Redesigning a minibinder against a Pontibacter LuxR-family protein

The target was a LuxR-family regulatory protein from Pontibacter, or possibly one domain of it, and the starting design was an 84-residue minibinder. All structures and outcomes here were computed, and none was measured in an experiment.

Target sequence: MLKNVQLLNKQECQVIAYLADGLTHEQIGKKLEWSELTVESRLEEMMRKLNMSHSYQLISWAYLEGVLK

Starting design: SENLSPEEEEELLEELIDLVADAIEAIAREFERKGNRGKAEKIRRIGRKLVKIARNSARRYGVAKAFDVEELRELLEKLAKKLQ

In silico complex, binder last:
């Protein structure tokens, strides 16, 4: 059980799921009624909290931790 | 773009994607050799998602900043280990 998984709220988990499904930041924004810039800011925030440099690290981590199945 | 070589950037991206795709397929074929076709398909599916994310990042930010083949290979190995 990793404490870092508990740093993600529901919307952040939705962003991760959409990103893993191949949606662009613009498309994710349409799903969440956010601007593309807000999506990018949230991704950067998540990666910084988890000490990551690339979004594919975030997605692989999500599979490893069971956020994605 | 006139002073950039988008063709060279795309060729580099394609080469890097091919290296990652080879790693994905090697892992999937090992699962198949052991009779684990479901896990082989799962690693292919996850691998394709990681590649698509890396490709989109490379097109947005440039290949050198967005793409590390060795790191992706290591992540795929970790995912394979978890699937076992």
């Amino acid at each position: 059980m990793l404490k870092n998984v508990q740093l993600l709220n529901k919307q952040e988990c939705q962003v991760i799921a959409y990103l893993a499904d191949g949606l662009t930041h613009e498309q994710i924004g349409k799903k969440l009624e956010w601007s593309e810039l807000t999506v990018e800011s949230r991704l950067e925030e998540m990666m910084r909290k988890l000490n990551m440099s690339h979004s594919y690290q975030l997605i692989s981590w999500a599979y490893l931790e069971g956020v994605l199945k | 773009s006139e002073n950039l070589s988008p063709e060279e950037e795309e060729e580099l991206l394609e080469e890097l994607i091919d290296l990652v795709a080879d790693a994905i397929e090697a892992i999937a074929r090992e699962f198949e050799r052991k009779g684990n076709r479901g896990k082989a398909e799962k690693i292919r599916r996850i691998g394709r998602k990681l590649v698509k994310i890396a490709r989109n990042s490379a097109r947005r930010y440039g290949v050198a900043k967005a793409f590390d083949v060795e790191e992706l290979r290591e992540l795929l190995e970790k995912l394979a280990k978890k699937l076992q």

The binder lay against the target with its second and third helices. Binder residues L50, I53, A54, L72 and L75 gathered around target Y56, while I46, K78, L79 and K82 covered target Y63 and L64, farther along the same target helix. Polar contacts bordered this patch: binder K49 formed a salt bridge with target D21, binder R60 paired with target E36 and E40, and binder E71 hydrogen-bonded to target H54, Y56 and Q57. Each mutant was made from the best design so far and compared with it, and its substitutions were carried forward only if it came out ahead.

1. K49D+A66F reversed the charge of the helix 2 lysine paired with target D21 and enlarged a loop alanine that grazed target H54 and Y56. Computed binding went down. D49 hydrogen-bonded to target Y63 and F66 rested on H54, but the salt bridge was gone, as was a bond from the backbone of binder D68 to target Y56. Placing an acid near D21 was a plausible cost, although this mutant alone could not separate the substitutions.

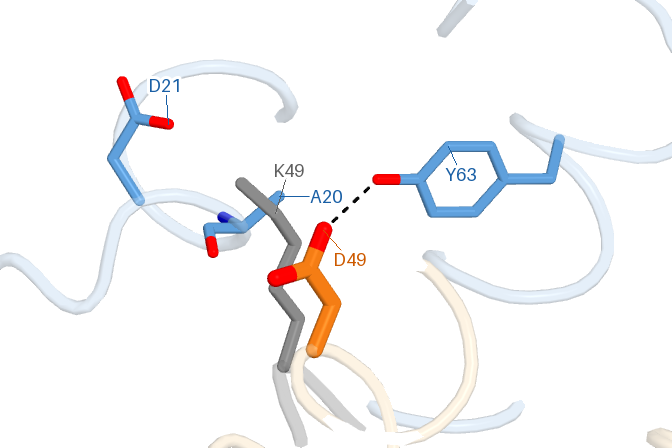
Binder K49D with target A20, D21 and Y63, showing the old side chain in gray, the new one in orange and target residues in blue. In every panel, a dashed line is a polar contact in that particular model; the text follows the consensus of the predictions, so the two can differ.

2. R59L+V63N altered a helix 2 residue and a loop residue, neither in lasting contact with the target. Predicted affinity stayed about level, so the starting design was retained. The new side chains found no steady partners either, which probably explained the indifference. The backbone bond from binder D68 disappeared again, at no evident cost.

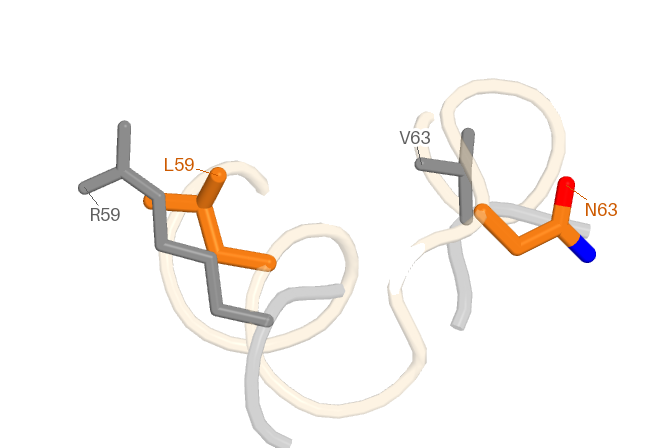
Binder R59L+V63N, with no target residue near enough to draw.

3. A66N+D68Y+L79V changed the loop alanine near target H54, the aspartate whose backbone bonded to Y56, and the helix 3 leucine lying against Y63 and L64. The mutant came out far behind in the prediction. N66 had no stable partner, Y68 leaned on target H54, and V79 reached L64 but not Y63. Reduced nonpolar coverage may have hurt, but the loop substitutions could also have been responsible.

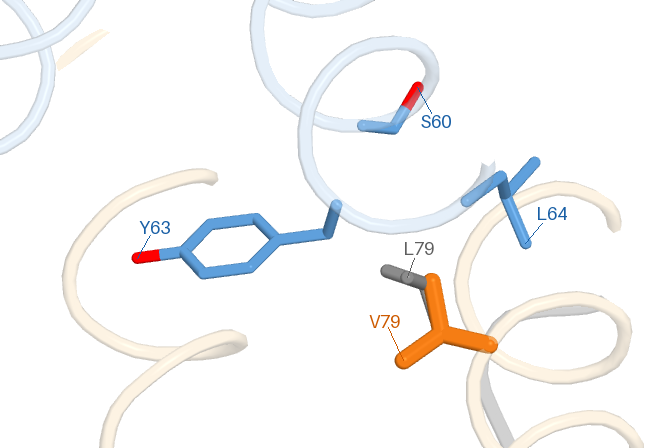
Binder L79V beside target S60, Y63 and L64.

4. K78E+K82Q replaced two helix 3 lysines that touched target L64, with K82 also hydrogen-bonding to its backbone. Computed binding was essentially unchanged, and the pair was not kept. E78 and Q82 reproduced the old contacts, suggesting that these positions did not depend on positive charge.

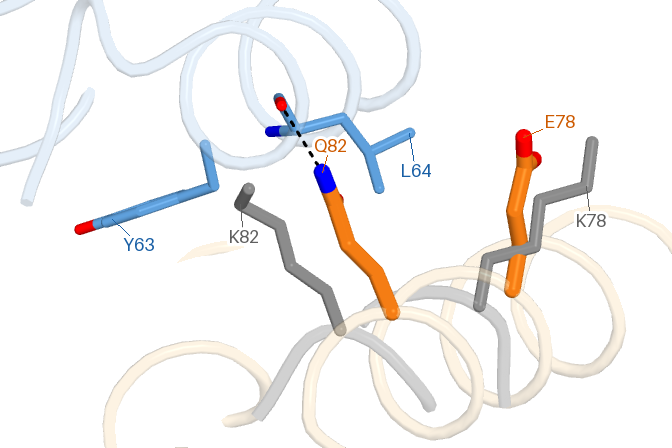
Binder K78E+K82Q with target Y63 and L64.

5. L72V shortened a helix 3 leucine that pressed against target Y56. Predicted affinity decreased. V72 still touched the tyrosine, but binder A54 no longer did. Valine is shorter and branches closer to the backbone, so it may have disturbed how the two binder helices fitted around the ring.

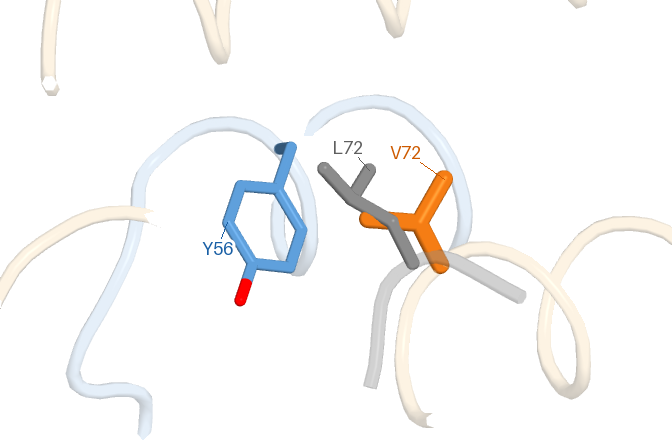
Binder L72V next to target Y56.

6. A66Y+D68M replaced the loop alanine that brushed target H54 and Y56, along with the aspartate bonded through its backbone to Y56. This mutant fell behind in the prediction. Y66 settled on target H54, while M68 made only glancing contact with Y56. The lost backbone bond was an unconvincing explanation, since mutant 2 had done without it. Aspartate may instead have helped shape the loop.

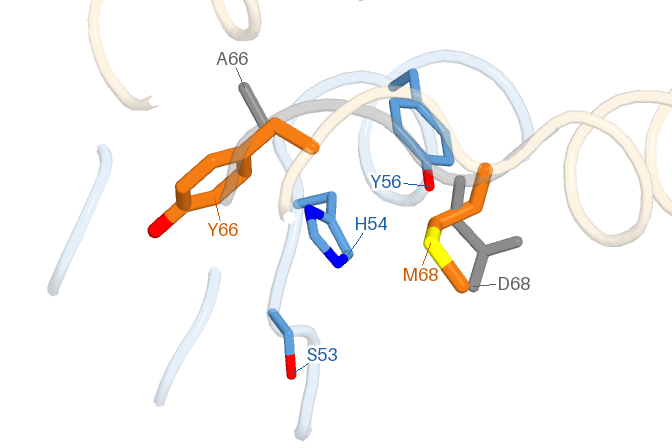
Binder A66Y+D68M near target S53, H54 and Y56.

7. A66F, this time alone, put a ring in place of the alanine at the edge of target H54 and Y56. The prediction hardly moved, and alanine stayed. F66 lay against target H54 and the backbone bond from binder D68 was lost, apparently with little net effect. This pointed to K49D as the likely source of the decline in mutant 1.

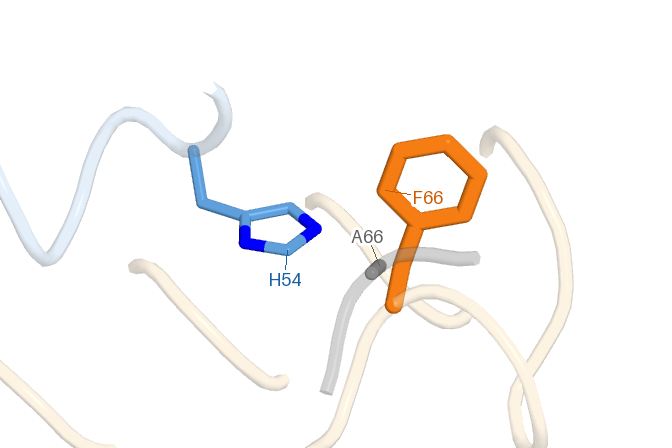
Binder A66F beside target H54.

8. L72V+L79F shortened the leucine on target Y56 and made the leucine on Y63 and L64 aromatic. Computed binding went down sharply. Both new residues kept their partners, while binder A54 again lost touch with target Y56. Because L72V alone had cost less, F79 appeared to add a penalty in this combination, though the contacts did not show why.

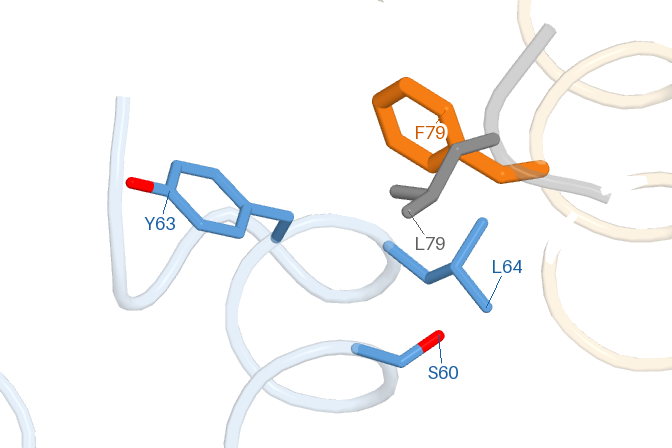
Binder L79F with target S60, Y63 and L64.

9. K52Y+D68F introduced rings at the helix 2 lysine resting on target G22 and at the loop aspartate whose backbone bonded to Y56. Predicted affinity decreased greatly. The binder could not be placed reliably on the target, so no new contacts could be read. Every mutant replacing D68 had fared poorly, hinting at a structural role, but each had carried other substitutions too.

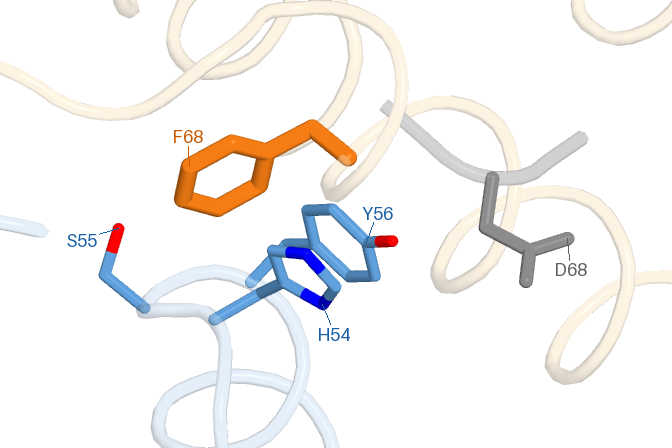
Binder D68F, overlaid on the earlier design's pose, with target H54, S55 and Y56.

10. K82R exchanged the lysine that touched target L64 and bonded to its backbone for another basic residue. The prediction was roughly a tie, leaving the starting design as the best design so far. R82 made the same contacts, as glutamine had, so several long hydrogen-bond donors seemed able to serve here.

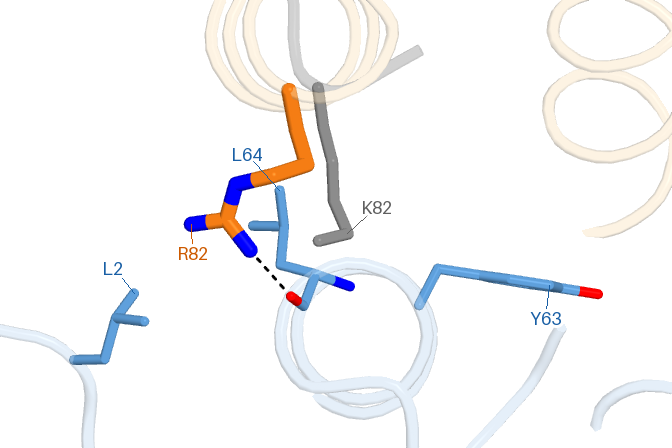
Binder K82R with target L2, Y63 and L64.

11. E71N shortened and neutralized the helix 3 glutamate that hydrogen-bonded to target H54, Y56 and Q57. Computed binding went up, and this became the best design so far. N71 engaged only target Q57, while binder K49 gained a bond to the backbone of target A20. A neutral amide may have been cheaper to shield from water than a carboxylate, which would explain how a residue with fewer partners could do better.

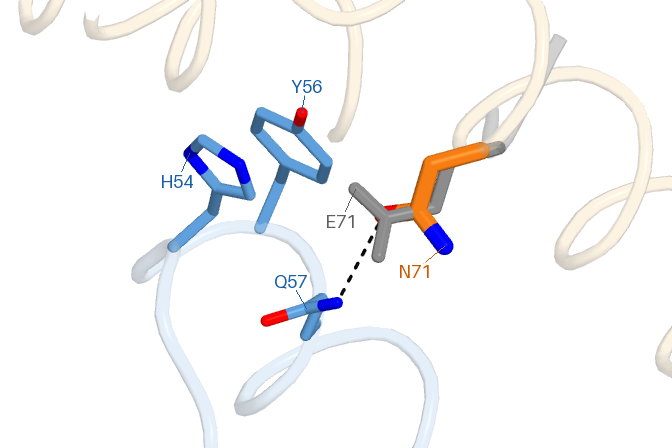
Binder E71N beside target H54, Y56 and Q57.

12. N71E+L72R+L75K reverted the asparagine bonded to target Q57 and put positive charges in place of two leucines on Y56, of which L75 also touched Q57 and S60. The mutant finished far behind the E71N design in the prediction. No trustworthy bound arrangement emerged. Burying charges around the tyrosine was probably costly, although the reversion also gave up a known gain.

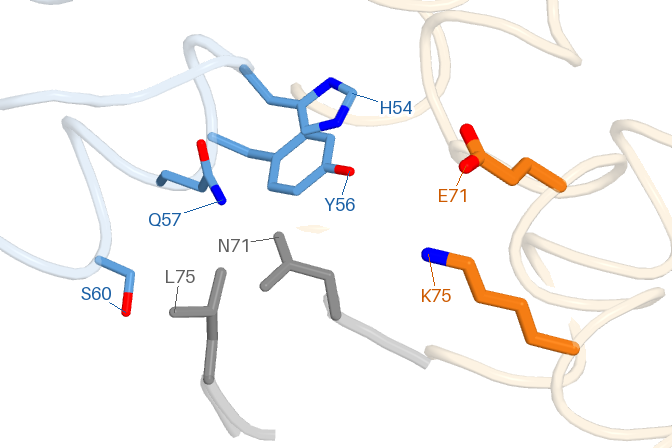
Binder N71E+L75K, overlaid on the earlier design's pose, with target H54, Y56, Q57 and S60.

13. L79N placed a small polar amide where leucine had covered target Y63 and L64. Predicted affinity decreased steeply, and leucine was retained. The binder's position on the target became uncertain. In this background, asparagine presumably gained nothing that could repay the loss of leucine's nonpolar contact.

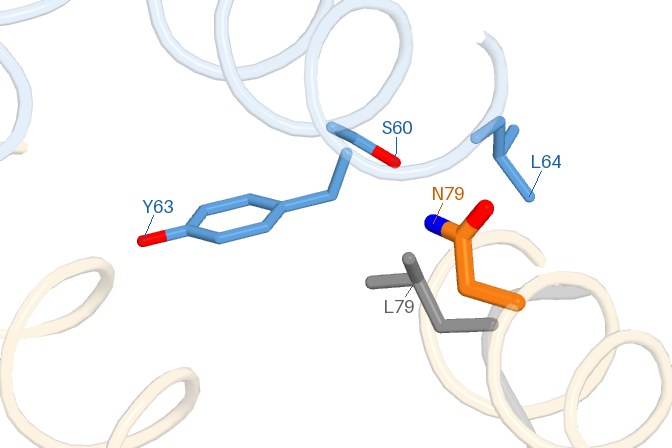
Binder L79N, overlaid on the earlier design's pose, with target S60, Y63 and L64.

14. K52R+I53V changed neighbors in helix 2: the lysine on target G22 and the isoleucine nestled among L19, S55, Y56 and I59. The pair came out ahead in the prediction and joined E71N in the best design so far. R52 stayed on target G22 and added hydrogen bonds to the backbone of A20 and D21. V53 kept its partners except I59, and binder N71 gained a bond to target Y56. Arginine's guanidinium group suits exposed backbone carbonyls and may have driven the gain, but neither substitution was tried alone.

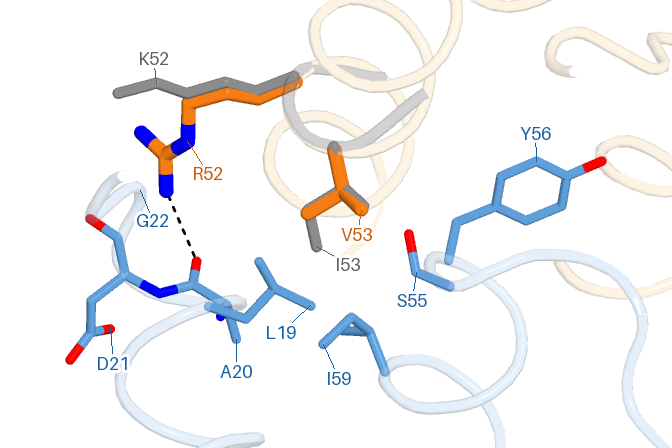
Binder K52R+I53V with target L19, A20, D21, G22, S55, Y56 and I59.

15. E11A+L79N replaced a helix 1 glutamate with no regular target partner and the leucine that, by this stage, touched only target L64. Computed binding went down by a wide margin. Neither new residue held a contact with the target, although binder V53 now reached I59. Given mutant 13, the likelier cause was again trading leucine for an asparagine that found no partner.

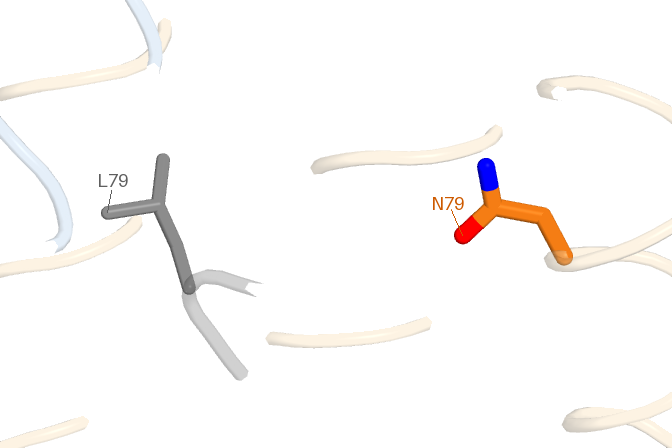
Binder L79N, with the old binder overlaid on the new pose and no target residue near enough to draw.

16. S57Q+L72Y enlarged a helix 2 serine, then hydrogen-bonded to target S55, and the leucine against Y56. A large decrease in predicted affinity followed. Q57 kept the bond and also lay against target S55, Y72 still met Y56, and the backbone of binder K65 bonded to H54. These contacts did not account for the loss. Together with L72V, the result suggested that position 72 was sensitive to shape, though Q57 could have contributed.

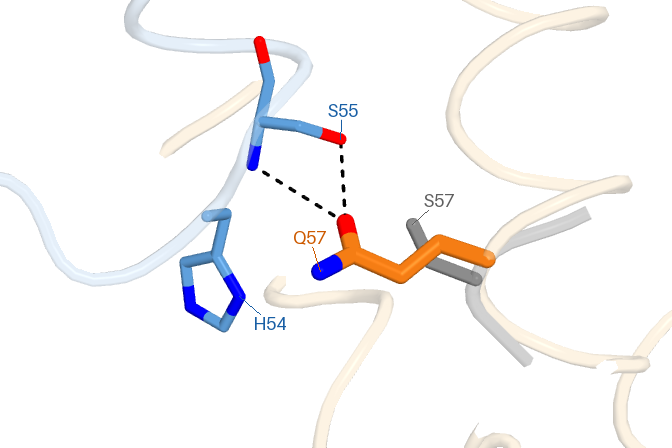
Binder S57Q near target H54 and S55.

17. V53S+Y61E+L79N replaced the valine touching target L19, S55 and Y56, a helix 2 tyrosine without a lasting target contact, and the leucine on L64. Predicted affinity increased, and all three substitutions were kept. S53 touched only target Y56 and E61 had no steady partner, but N79 now hydrogen-bonded to S60 while resting on L64. Binder K42 gained a bond to the backbone of target K69, whereas binder R60 lost its salt bridge to E36 and K82 its bond to L64. One or both accompanying substitutions may have shifted the fit enough to give asparagine the partner it had previously lacked.

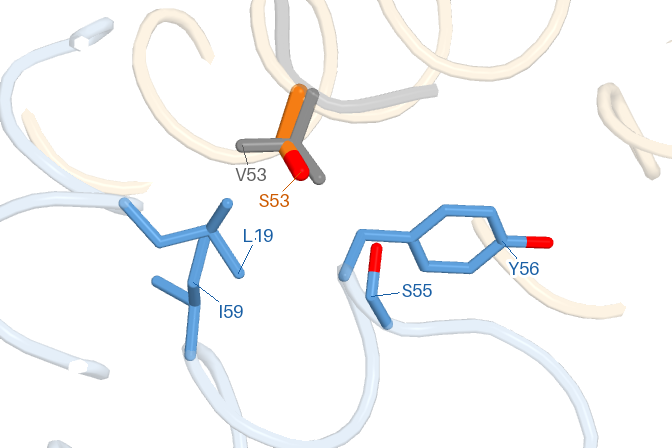
Binder V53S with target L19, S55, Y56 and I59.

Mutant 17 was the best design overall, differing from the start by K52R+I53S+Y61E+E71N+L79N. It came out far ahead of the starting design in the prediction, and its interface was modelled with confidence.

Final design: SENLSPEEEEELLEELIDLVADAIEAIAREFERKGNRGKAEKIRRIGRKLVRSARNSARREGVAKAFDVENLRELLEKNAKKLQ

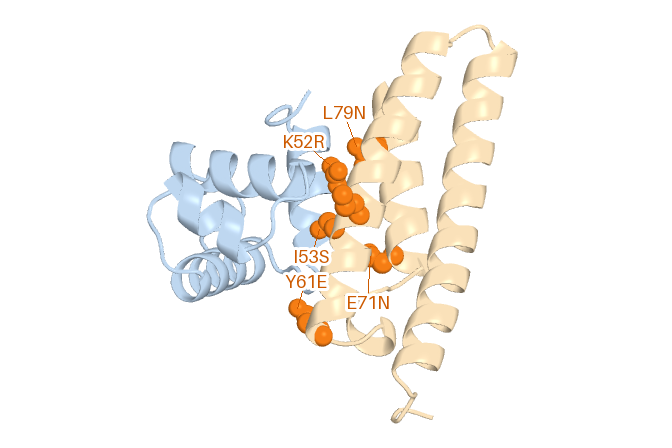
The whole final complex, with the target in pale blue, the binder in pale orange and side chains that differ from the start as orange spheres.

The predictions favored a binder that enclosed target Y56 in nonpolar side chains, supplied by L50, A54, L72 and L75, with I46 covering target Y63. Leucine did best among the residues tried at position 72. Around that core, they favored lysine at 49 opposite target D21, a neutral asparagine at 71 beside Y56 and Q57, and arginine at 52 reaching the backbone of A20 and D21, although that arginine arrived together with a smaller residue at 53. Binder S57 and K42 added hydrogen bonds to target S55 and K69. Positions 78 and 82, over target L64, tolerated other long polar side chains.

Binder position 79 depended on its surroundings: leucine was the dependable choice, and asparagine was favored only alongside S53 and E61, where it reached target S60. The predictions argued against an acid at 49, valine at 72 and a polar residue left unpaired at 79. On the less direct evidence of combined substitutions, they also disfavored charges at 72 and 75, aromatic rings at 72 or 79, and bulky replacements for the binder's loop residue D68.